The target is a DUF488 domain-containing protein from Jannaschia sp.

Target sequence: MLDANTAQNPALLTVGYEGTDLRRFLACLEQSGVKTLVDVRERAQSRKKGFSKTALAEALAGIGIRYVHLRDLGDPKPGRDAARAGDYETFRKVFTSHMDTDAAKSALSELDTLAKEDRTCILCFERCHTECHRAIVATYLKELSPYDVVHVEV

Starting binder: NNQAAEEFDEENFDPEFANSVFEYITFELEDLLEDVDPEDAEYLRRQFQRFKRRFERLKRAGELEEILRLIKRFLEFLDRQQREARRRQQ

Co-folded model of the target and the binder:
């Protein structure tokens, strides 16, 4: 019997928490088989209950999911400002420039290591992955290793 | 990345969540202060300091419903200031 690693590439999941709540979010991660959640928000604070760093990490630990915050894969302020203004072209330029920094490269290498260890999902806010830097992170990760990227919607 | 569009979740409001939202406000204000001129920055800092003092007083008093009302008002204020700052930059 071939396993997933010998017949196909390992998966990398991505998810946003816009429009959901903590209960549904956790159920989705469990159903998806996620073992590690990597938070790629530069600012891991939220006005949605359960999604600030400490609260989220505690909730994930309660269902056996490891939480890791890789803030250096986060969208810097000029990128966040551009996205908030609906200027996605500027957002993508800013974020791809950020990915050339040593800090981002180091964080990307750490993400690659985590994703090879177990089933890993990366987290940011937006429901649609095309509005979020997480899709760009996934693209960069695929250049390091041949992942099958799965964009999850809760 | 676009945390400003996120609706404030009032359900099951408790002291831990109140602290989380206070941290959210602090970081959002830091971003906003970079976008405005010195006079507006001074005004925003004064508004935040008044908000912070009231928040801390109400926390010590255990007045959770008052904290919720205070946070809602300040989030509305902050959201308006962020929209105005973005409009001026366009």
């Amino acid at each position: 019997m071939l396993d997933a690693n010998t017949a196909q590439n390992p998966a990398l999941l991505t998810v946003g928490y816009e429009g959901t709540d903590l209960r549904r979010f956790l159920a989705c991660l469990e159903q998806s088989g996620v073992k590690t959640l990597v938070d790629v928000r530069e600012r891991a604070q939220s006005r949605k209950k359960g999604f600030s760093k400490t609260a989220l990490a505690e909730a994930l630990a309660g269902i056996g999911i490891r939480y890791v915050h890789l803030r250096d894969l986060g969208d810097p302020k000029p990128g966040r400002d551009a996205a908030r203004a609906g200027d996605y072209e500027t957002f993508r330029k800013v974020f791809t420039s950020h990915m050339d920094t040593d800090a981002a490269k180091s964080a990307l290498s750490e993400l690659d290591t985590l994703a090879k260890e177990d089933r890993t999902c990366i987290l940011c806010f937006e429901r649609c992955h095309t509005e979020c830097h997480r899709a760009i992170v996934a693209t960069y990760l695929k250049e390091l290793s041949p992942y099958d990227v799965v964009h999850v919607e809760v | 990345n676009n945390q400003a569009a996120e609706e404030f979740d009032e359900e099951n409001f408790d002291p831990e969540f109140a602290n989380s939202v206070f941290e959210y406000i602090t970081f959002e204000l830091e971003d906003l202060l970079e976008d405005v001129d010195p006079e507006d920055a001074e005004y925003l800092r004064r508004q935040f300091q008044r908000f912070k003092r009231r928040f801390e007083r109400l926390k010590r008093a255990g007045e959770l419903e008052e904290i919720l009302r205070l946070i809602k008002r300040f989030l509305e204020f902050l959201d308006r200031q962020q929209r105005e700052a973005r409009r001026r930059q366009q």

Every structure and outcome here comes from a computer prediction, and none from an experiment.

## Candidate 1

What does E6F+D9E+E34Y do to the starting binder?

It is predicted to bind far worse. In the binder's N-terminal loop, Glu6 hydrogen-bonds to the target's Ser46 and Arg47 and rests against Phe125, while Asp9 pairs backbone to backbone with Arg47. Phe6 finds no steady partner, and Glu9 only grazes target Lys49. In helix 1, Tyr34 leans on target Lys77 just as Glu34 does, so the lost loop contacts are the likelier cause. The starting design remains the current lead.

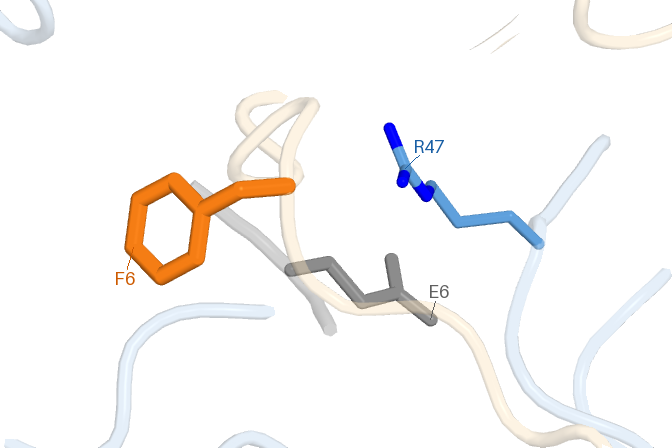
E6F near target Arg47, with the old binder overlaid on the new pose, the old side chain gray, the new one orange and target residues blue. Throughout, dashed lines are the polar contacts of just the one model drawn; only those that persist from model to model count as bonds in the text.

## Candidate 2

How does Q3H+E56F+R69E fare?

Predicted affinity is about the same, and the current lead stays. Binder positions 56 and 69, in helices 2 and 3, have no steady target contact before or after. In the loop, His3 trades Gln3's faint contacts for equally faint ones around target Ala83, Arg84 and Tyr88, so little seems to be at stake.

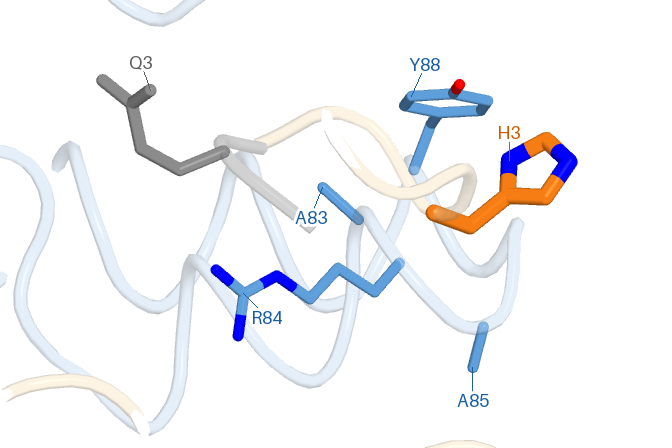
Q3H beside target Ala83, Arg84, Ala85 and Tyr88.

## Candidate 3

What comes of S20D+R86L?

The pair is predicted to be helpful. In binder helix 1, Asp20 settles against target Ser52, which Ser20 only brushes. In helix 3, Leu86 packs against target Arg84 and Ala85, which Arg86 hardly reaches. Both mutations make the binder more negative, which plausibly suits a site rich in arginine and lysine, though their shares cannot be separated. This becomes the current lead.

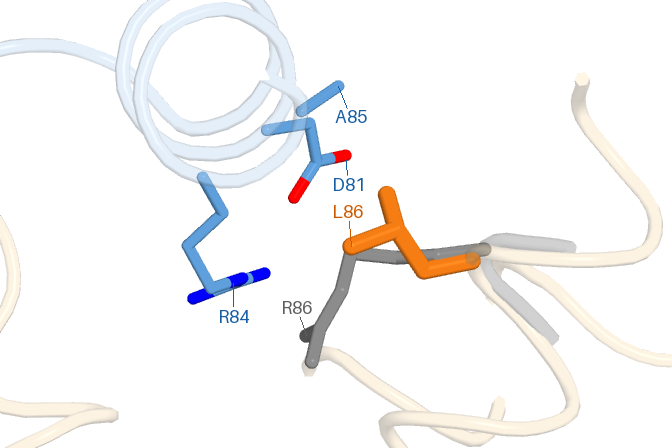
R86L with target Asp81, Arg84 and Ala85.

## Candidate 4

Where does Q3R+E7P+Y24K leave the design?

It scores above the current lead and replaces it. The binder's Arg3 lies against target Glu126, a firmer contact than Gln3 makes and a reasonable match of charges. Pro7, like Glu7, hardly meets the target but may stiffen the loop. In helix 1, Lys24 keeps Tyr24's contacts with target Gln45, Ser46 and Arg47, so a ring appears unnecessary there. Binder Glu28 also gains a salt bridge to Arg47, while Leu86 slips off Arg84. No single mutation can take the credit.

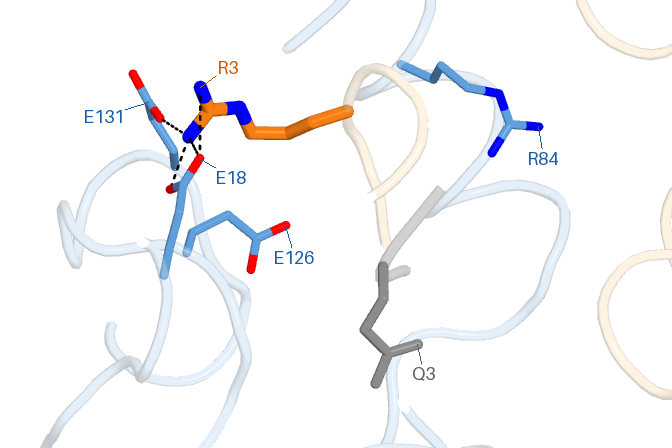
Q3R among target Glu18, Arg84, Glu126 and Glu131.

## Candidate 5

What happens with R3K+F27L?

The binder is much less likely to bind, by the model, and the mutations are dropped. No reliable complex emerges, so only the old contacts offer clues. Phe27, in binder helix 1, covers target Arg43 and Gln45, and leucine lacks its broad, flat face. Lys3 keeps Arg3's charge but may fit Glu126 less well. Either could be responsible.

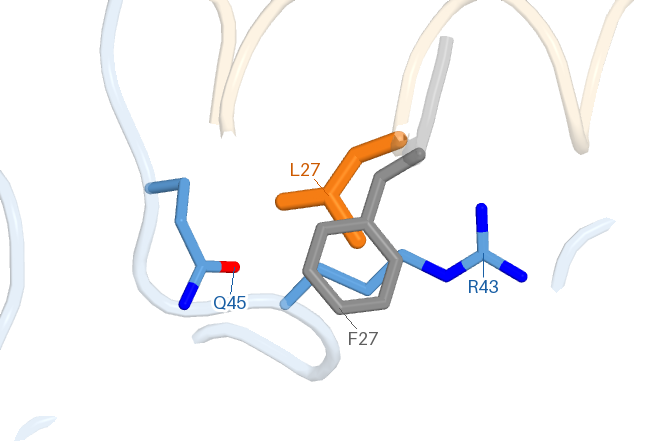
F27L by target Arg43 and Gln45, with the variant overlaid on the earlier pose.

## Candidate 6

How does N1P+A4P+D35N compare?

Predicted affinity is far lower, so the current lead stands. The model cannot place this binder with confidence. In the lead, Asn1 touches target Arg80, Ala4 skims Arg84, and Asp35 in helix 1 forms a salt bridge with Lys77. Two more prolines could distort the loop, and Asn35 gives up the bridging charge.

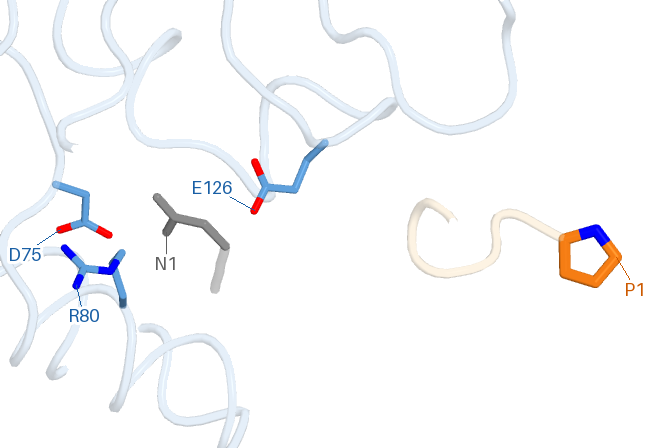
N1P near target Asp75, Arg80 and Glu126, overlaid on the earlier pose.

## Candidate 7

What is the effect of N1P+N2P+K24Q?

The set is predicted to be harmless, with no gain to carry forward. The binder's tip shifts: position 1 leaves target Arg80, Pro2 rests on Ala85, and Arg3 forms a backbone hydrogen bond with Arg84. In helix 1, Gln24 retains target Gln45 and Ser46 but lets go of Arg47. The tip seems to have more than one workable position, and Pro1 alone is unlikely to explain candidate 6.

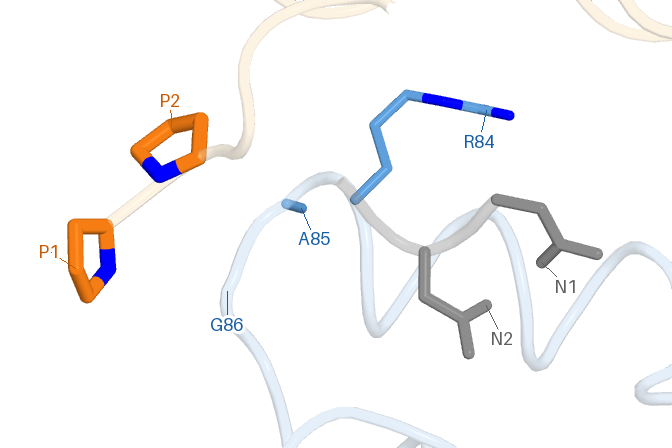
N2P and N1P beside target Arg84, Ala85 and Gly86.

## Candidate 8

What about N2I+D35N?

This candidate scores far below the current lead and is set aside, with no dependable pose to inspect. The binder's Asn2 only brushes target Arg80, Ala83 and Arg84, so its contacts explain little. A greasy, branched isoleucine may suit that polar spot poorly, or the loss of Asp35's salt bridge to target Lys77 may matter.

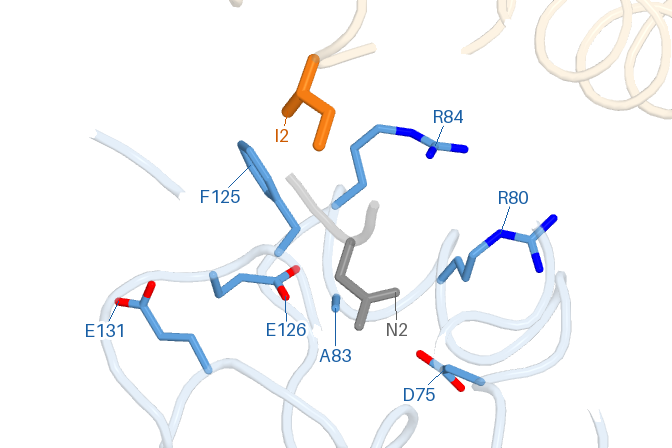
N2I amid target Arg80, Ala83, Arg84 and Glu126, overlaid on the earlier pose.

## Candidate 9

How does the binder respond to N2I+A5P+Q89M?

It is predicted to bind much worse, leaving the current lead in place. Its position on the target becomes uncertain, although Asn2 and Ala5 in the loop make only glancing contacts and Gln89 in helix 3 makes no steady one. Ile2 recurs from candidate 8, which makes it a suspect, but Pro5 could also bend the backbone beside the binder's well-connected Glu6.

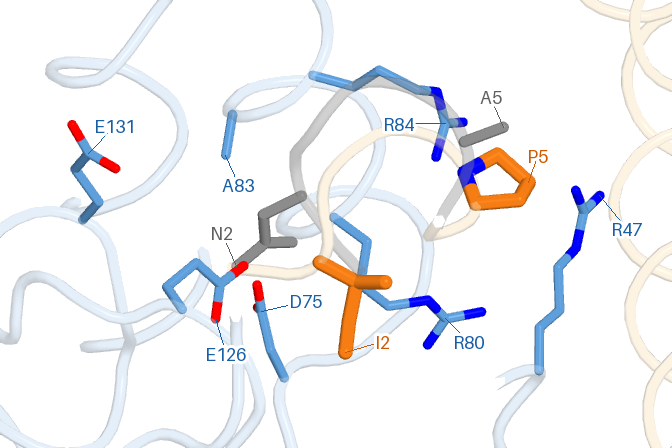
N2I and A5P near target Arg47, Arg80 and Arg84, overlaid on the earlier pose.

## Candidate 10

What follows from R3H+P7E+K24E?

The combination is predicted to be very harmful and is not kept. His3 leaves target Glu126 for Ala83 and Arg84, and Glu7 stays at the fringe. Glu24 gains a salt bridge to target Arg47, but the binder's Glu28 and Asp79 both lose theirs, and Glu6 stops packing against that arginine. The new acid may compete for a residue that is already well paired, although the loop mutations could contribute too.

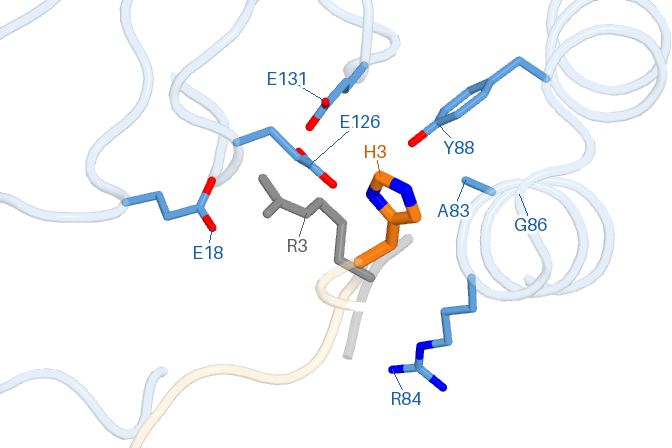
R3H with target Ala83, Arg84, Tyr88 and Glu126.

## Candidate 11

What does the model make of F17L+D35N+D79M?

It finds the binder far less likely to bind, and the current lead holds. No trustworthy pose results. In the lead, Phe17 in helix 1 spans target Arg47, Lys48 and Lys49, Asp35 pairs with Lys77, and Asp79 in helix 3 pairs with Arg47. Removing two salt bridges and an aromatic ring at once plausibly costs too much.

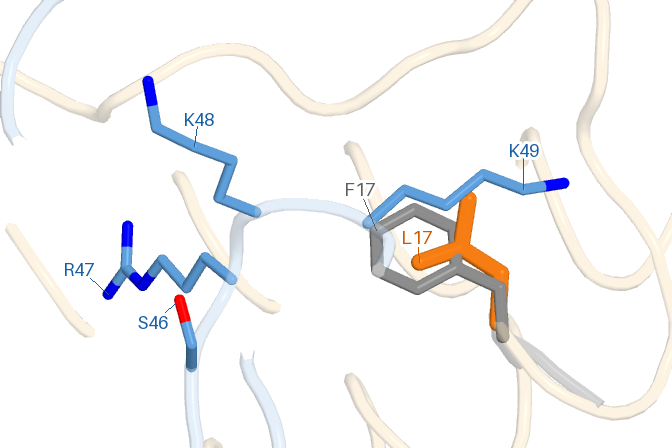
F17L against target Ser46, Arg47, Lys48 and Lys49, overlaid on the earlier pose.

## Candidate 12

How does D35N+Q82M turn out?

It scores level with the current lead, which is retained. Asn35 replaces the salt bridge with hydrogen bonds to target Lys77 and Asp81, and no longer sets a negative charge beside Asp81. In binder helix 3, Met82 packs against target Arg84, whereas Gln82 only skims Arg47, and Leu86 gains contact with Asp81 and Arg84. The charge at position 35 thus seems dispensable, at least alongside Met82, which shifts suspicion toward the other mutations in candidates 6, 8 and 11.

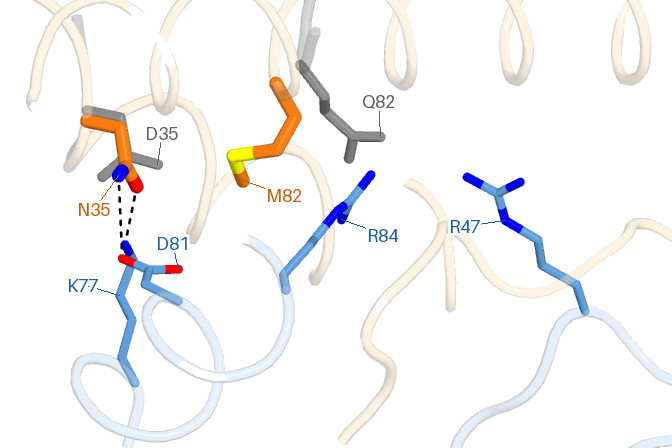
D35N and Q82M with target Arg47, Lys77, Asp81 and Arg84.

## Candidate 13

What does R3Y+D9R+F27L bring?

Predicted affinity is much lower, and none of the three is adopted. The model settles on no clear complex. The binder's Asp9 holds the target backbone at Arg47 and Lys49 and lies against Lys48, so an arginine there would probably be repelled. Tyr3 removes the positive charge beside target Glu126, and Leu27 again takes the ring away from Arg43 and Gln45.

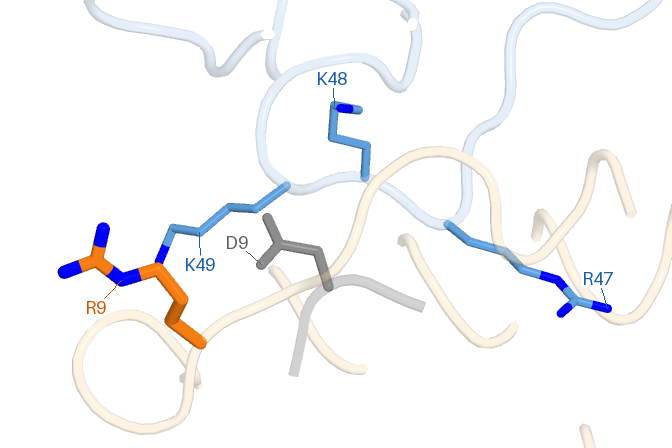
D9R facing target Arg47, Lys48 and Lys49, overlaid on the earlier pose.

## Candidate 14

Where does R3Y+E6S+D31Y rank?

It scores well below the current lead and is discarded, lacking any convincing pose. Serine is probably too short to reproduce binder Glu6's contacts with target Ser46, Arg47 and Phe125. In helix 1, tyrosine cannot replace Asp31's salt bridges to target Arg43 and Arg80. With Arg3 also gone, the blame cannot be divided.

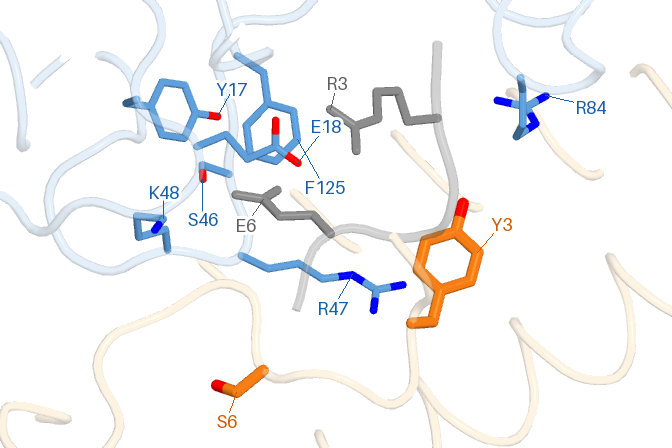
E6S and R3Y near target Ser46, Arg47, Arg84 and Phe125, overlaid on the earlier pose.

## Candidate 15

What results from N1Y+D31A?

The binder is predicted to bind far worse, so the current lead is unchanged. Its placement is again unreliable. Ala31 can pair with neither target Arg43 nor Arg80, while Tyr1 adds bulk where Asn1 touches Arg80. Since binder position 1 tolerates proline in candidate 7, the missing Asp31 is the stronger suspect, though it is never mutated alone.

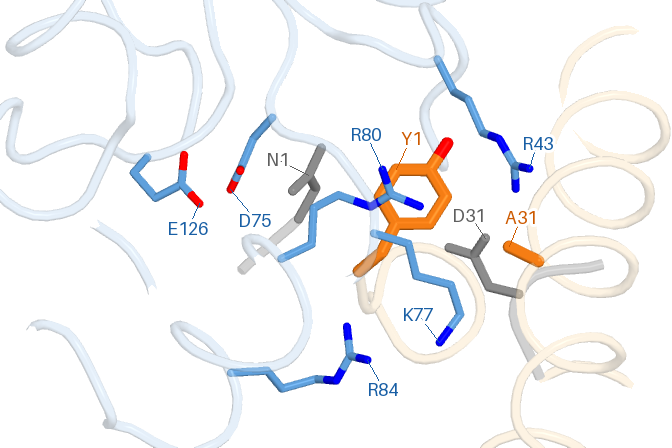
N1Y and D31A around target Arg43, Lys77 and Arg80, overlaid on the earlier pose.

## What does this target want from a binder?

The best design is candidate 4, which carries Q3R+E7P+S20D+Y24K+R86L. It is predicted to bind far better than the start, with a confidently modelled interface.

Final binder: NNRAAEPFDEENFDPEFANDVFEKITFELEDLLEDVDPEDAEYLRRQFQRFKRRFERLKRAGELEEILRLIKRFLEFLDRQQREALRRQQ

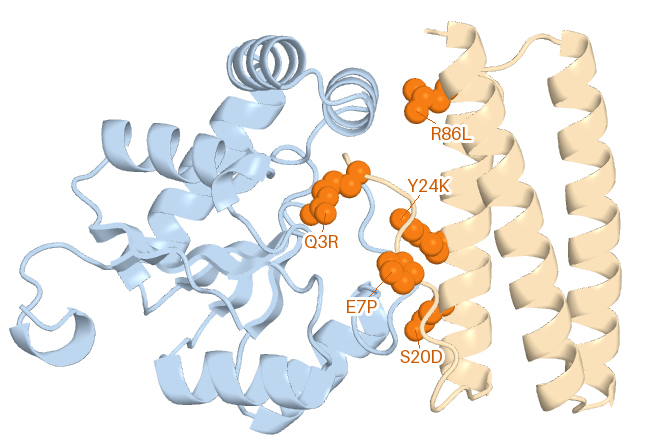
The final complex, with the target pale blue, the binder pale orange and side chains that differ from the start as orange spheres.

The predictions favor an acidic binder face fitted to the target's basic residues, with Arg47 at the centre. Binder Glu6 and Asp9 hydrogen-bond along the target's Ser46 to Lys49 loop, Glu28 and Asp79 pair with Arg47, and Asp14 pairs with Lys49. Glu30 bridges to Arg43, and Asp31 to both Arg43 and Arg80. The rings of Phe17 and Phe27, along with Leu75, pack against the target's long side chains.

The gains come with Asp20 and Leu86 together, then Arg3, Pro7 and Lys24 together. There seems to be latitude at binder positions 56 and 69, for glutamine at 24, and for asparagine at 35 alongside Met82.

The predictions argue against replacing the acids at 6, 9, 31 and 79, shrinking either phenylalanine to leucine, or crowding Arg47 with another acid at 24. Isoleucine at 2 and proline at 4 or 5 also look risky. Each of these cautions is an inference, because every candidate combines several mutations.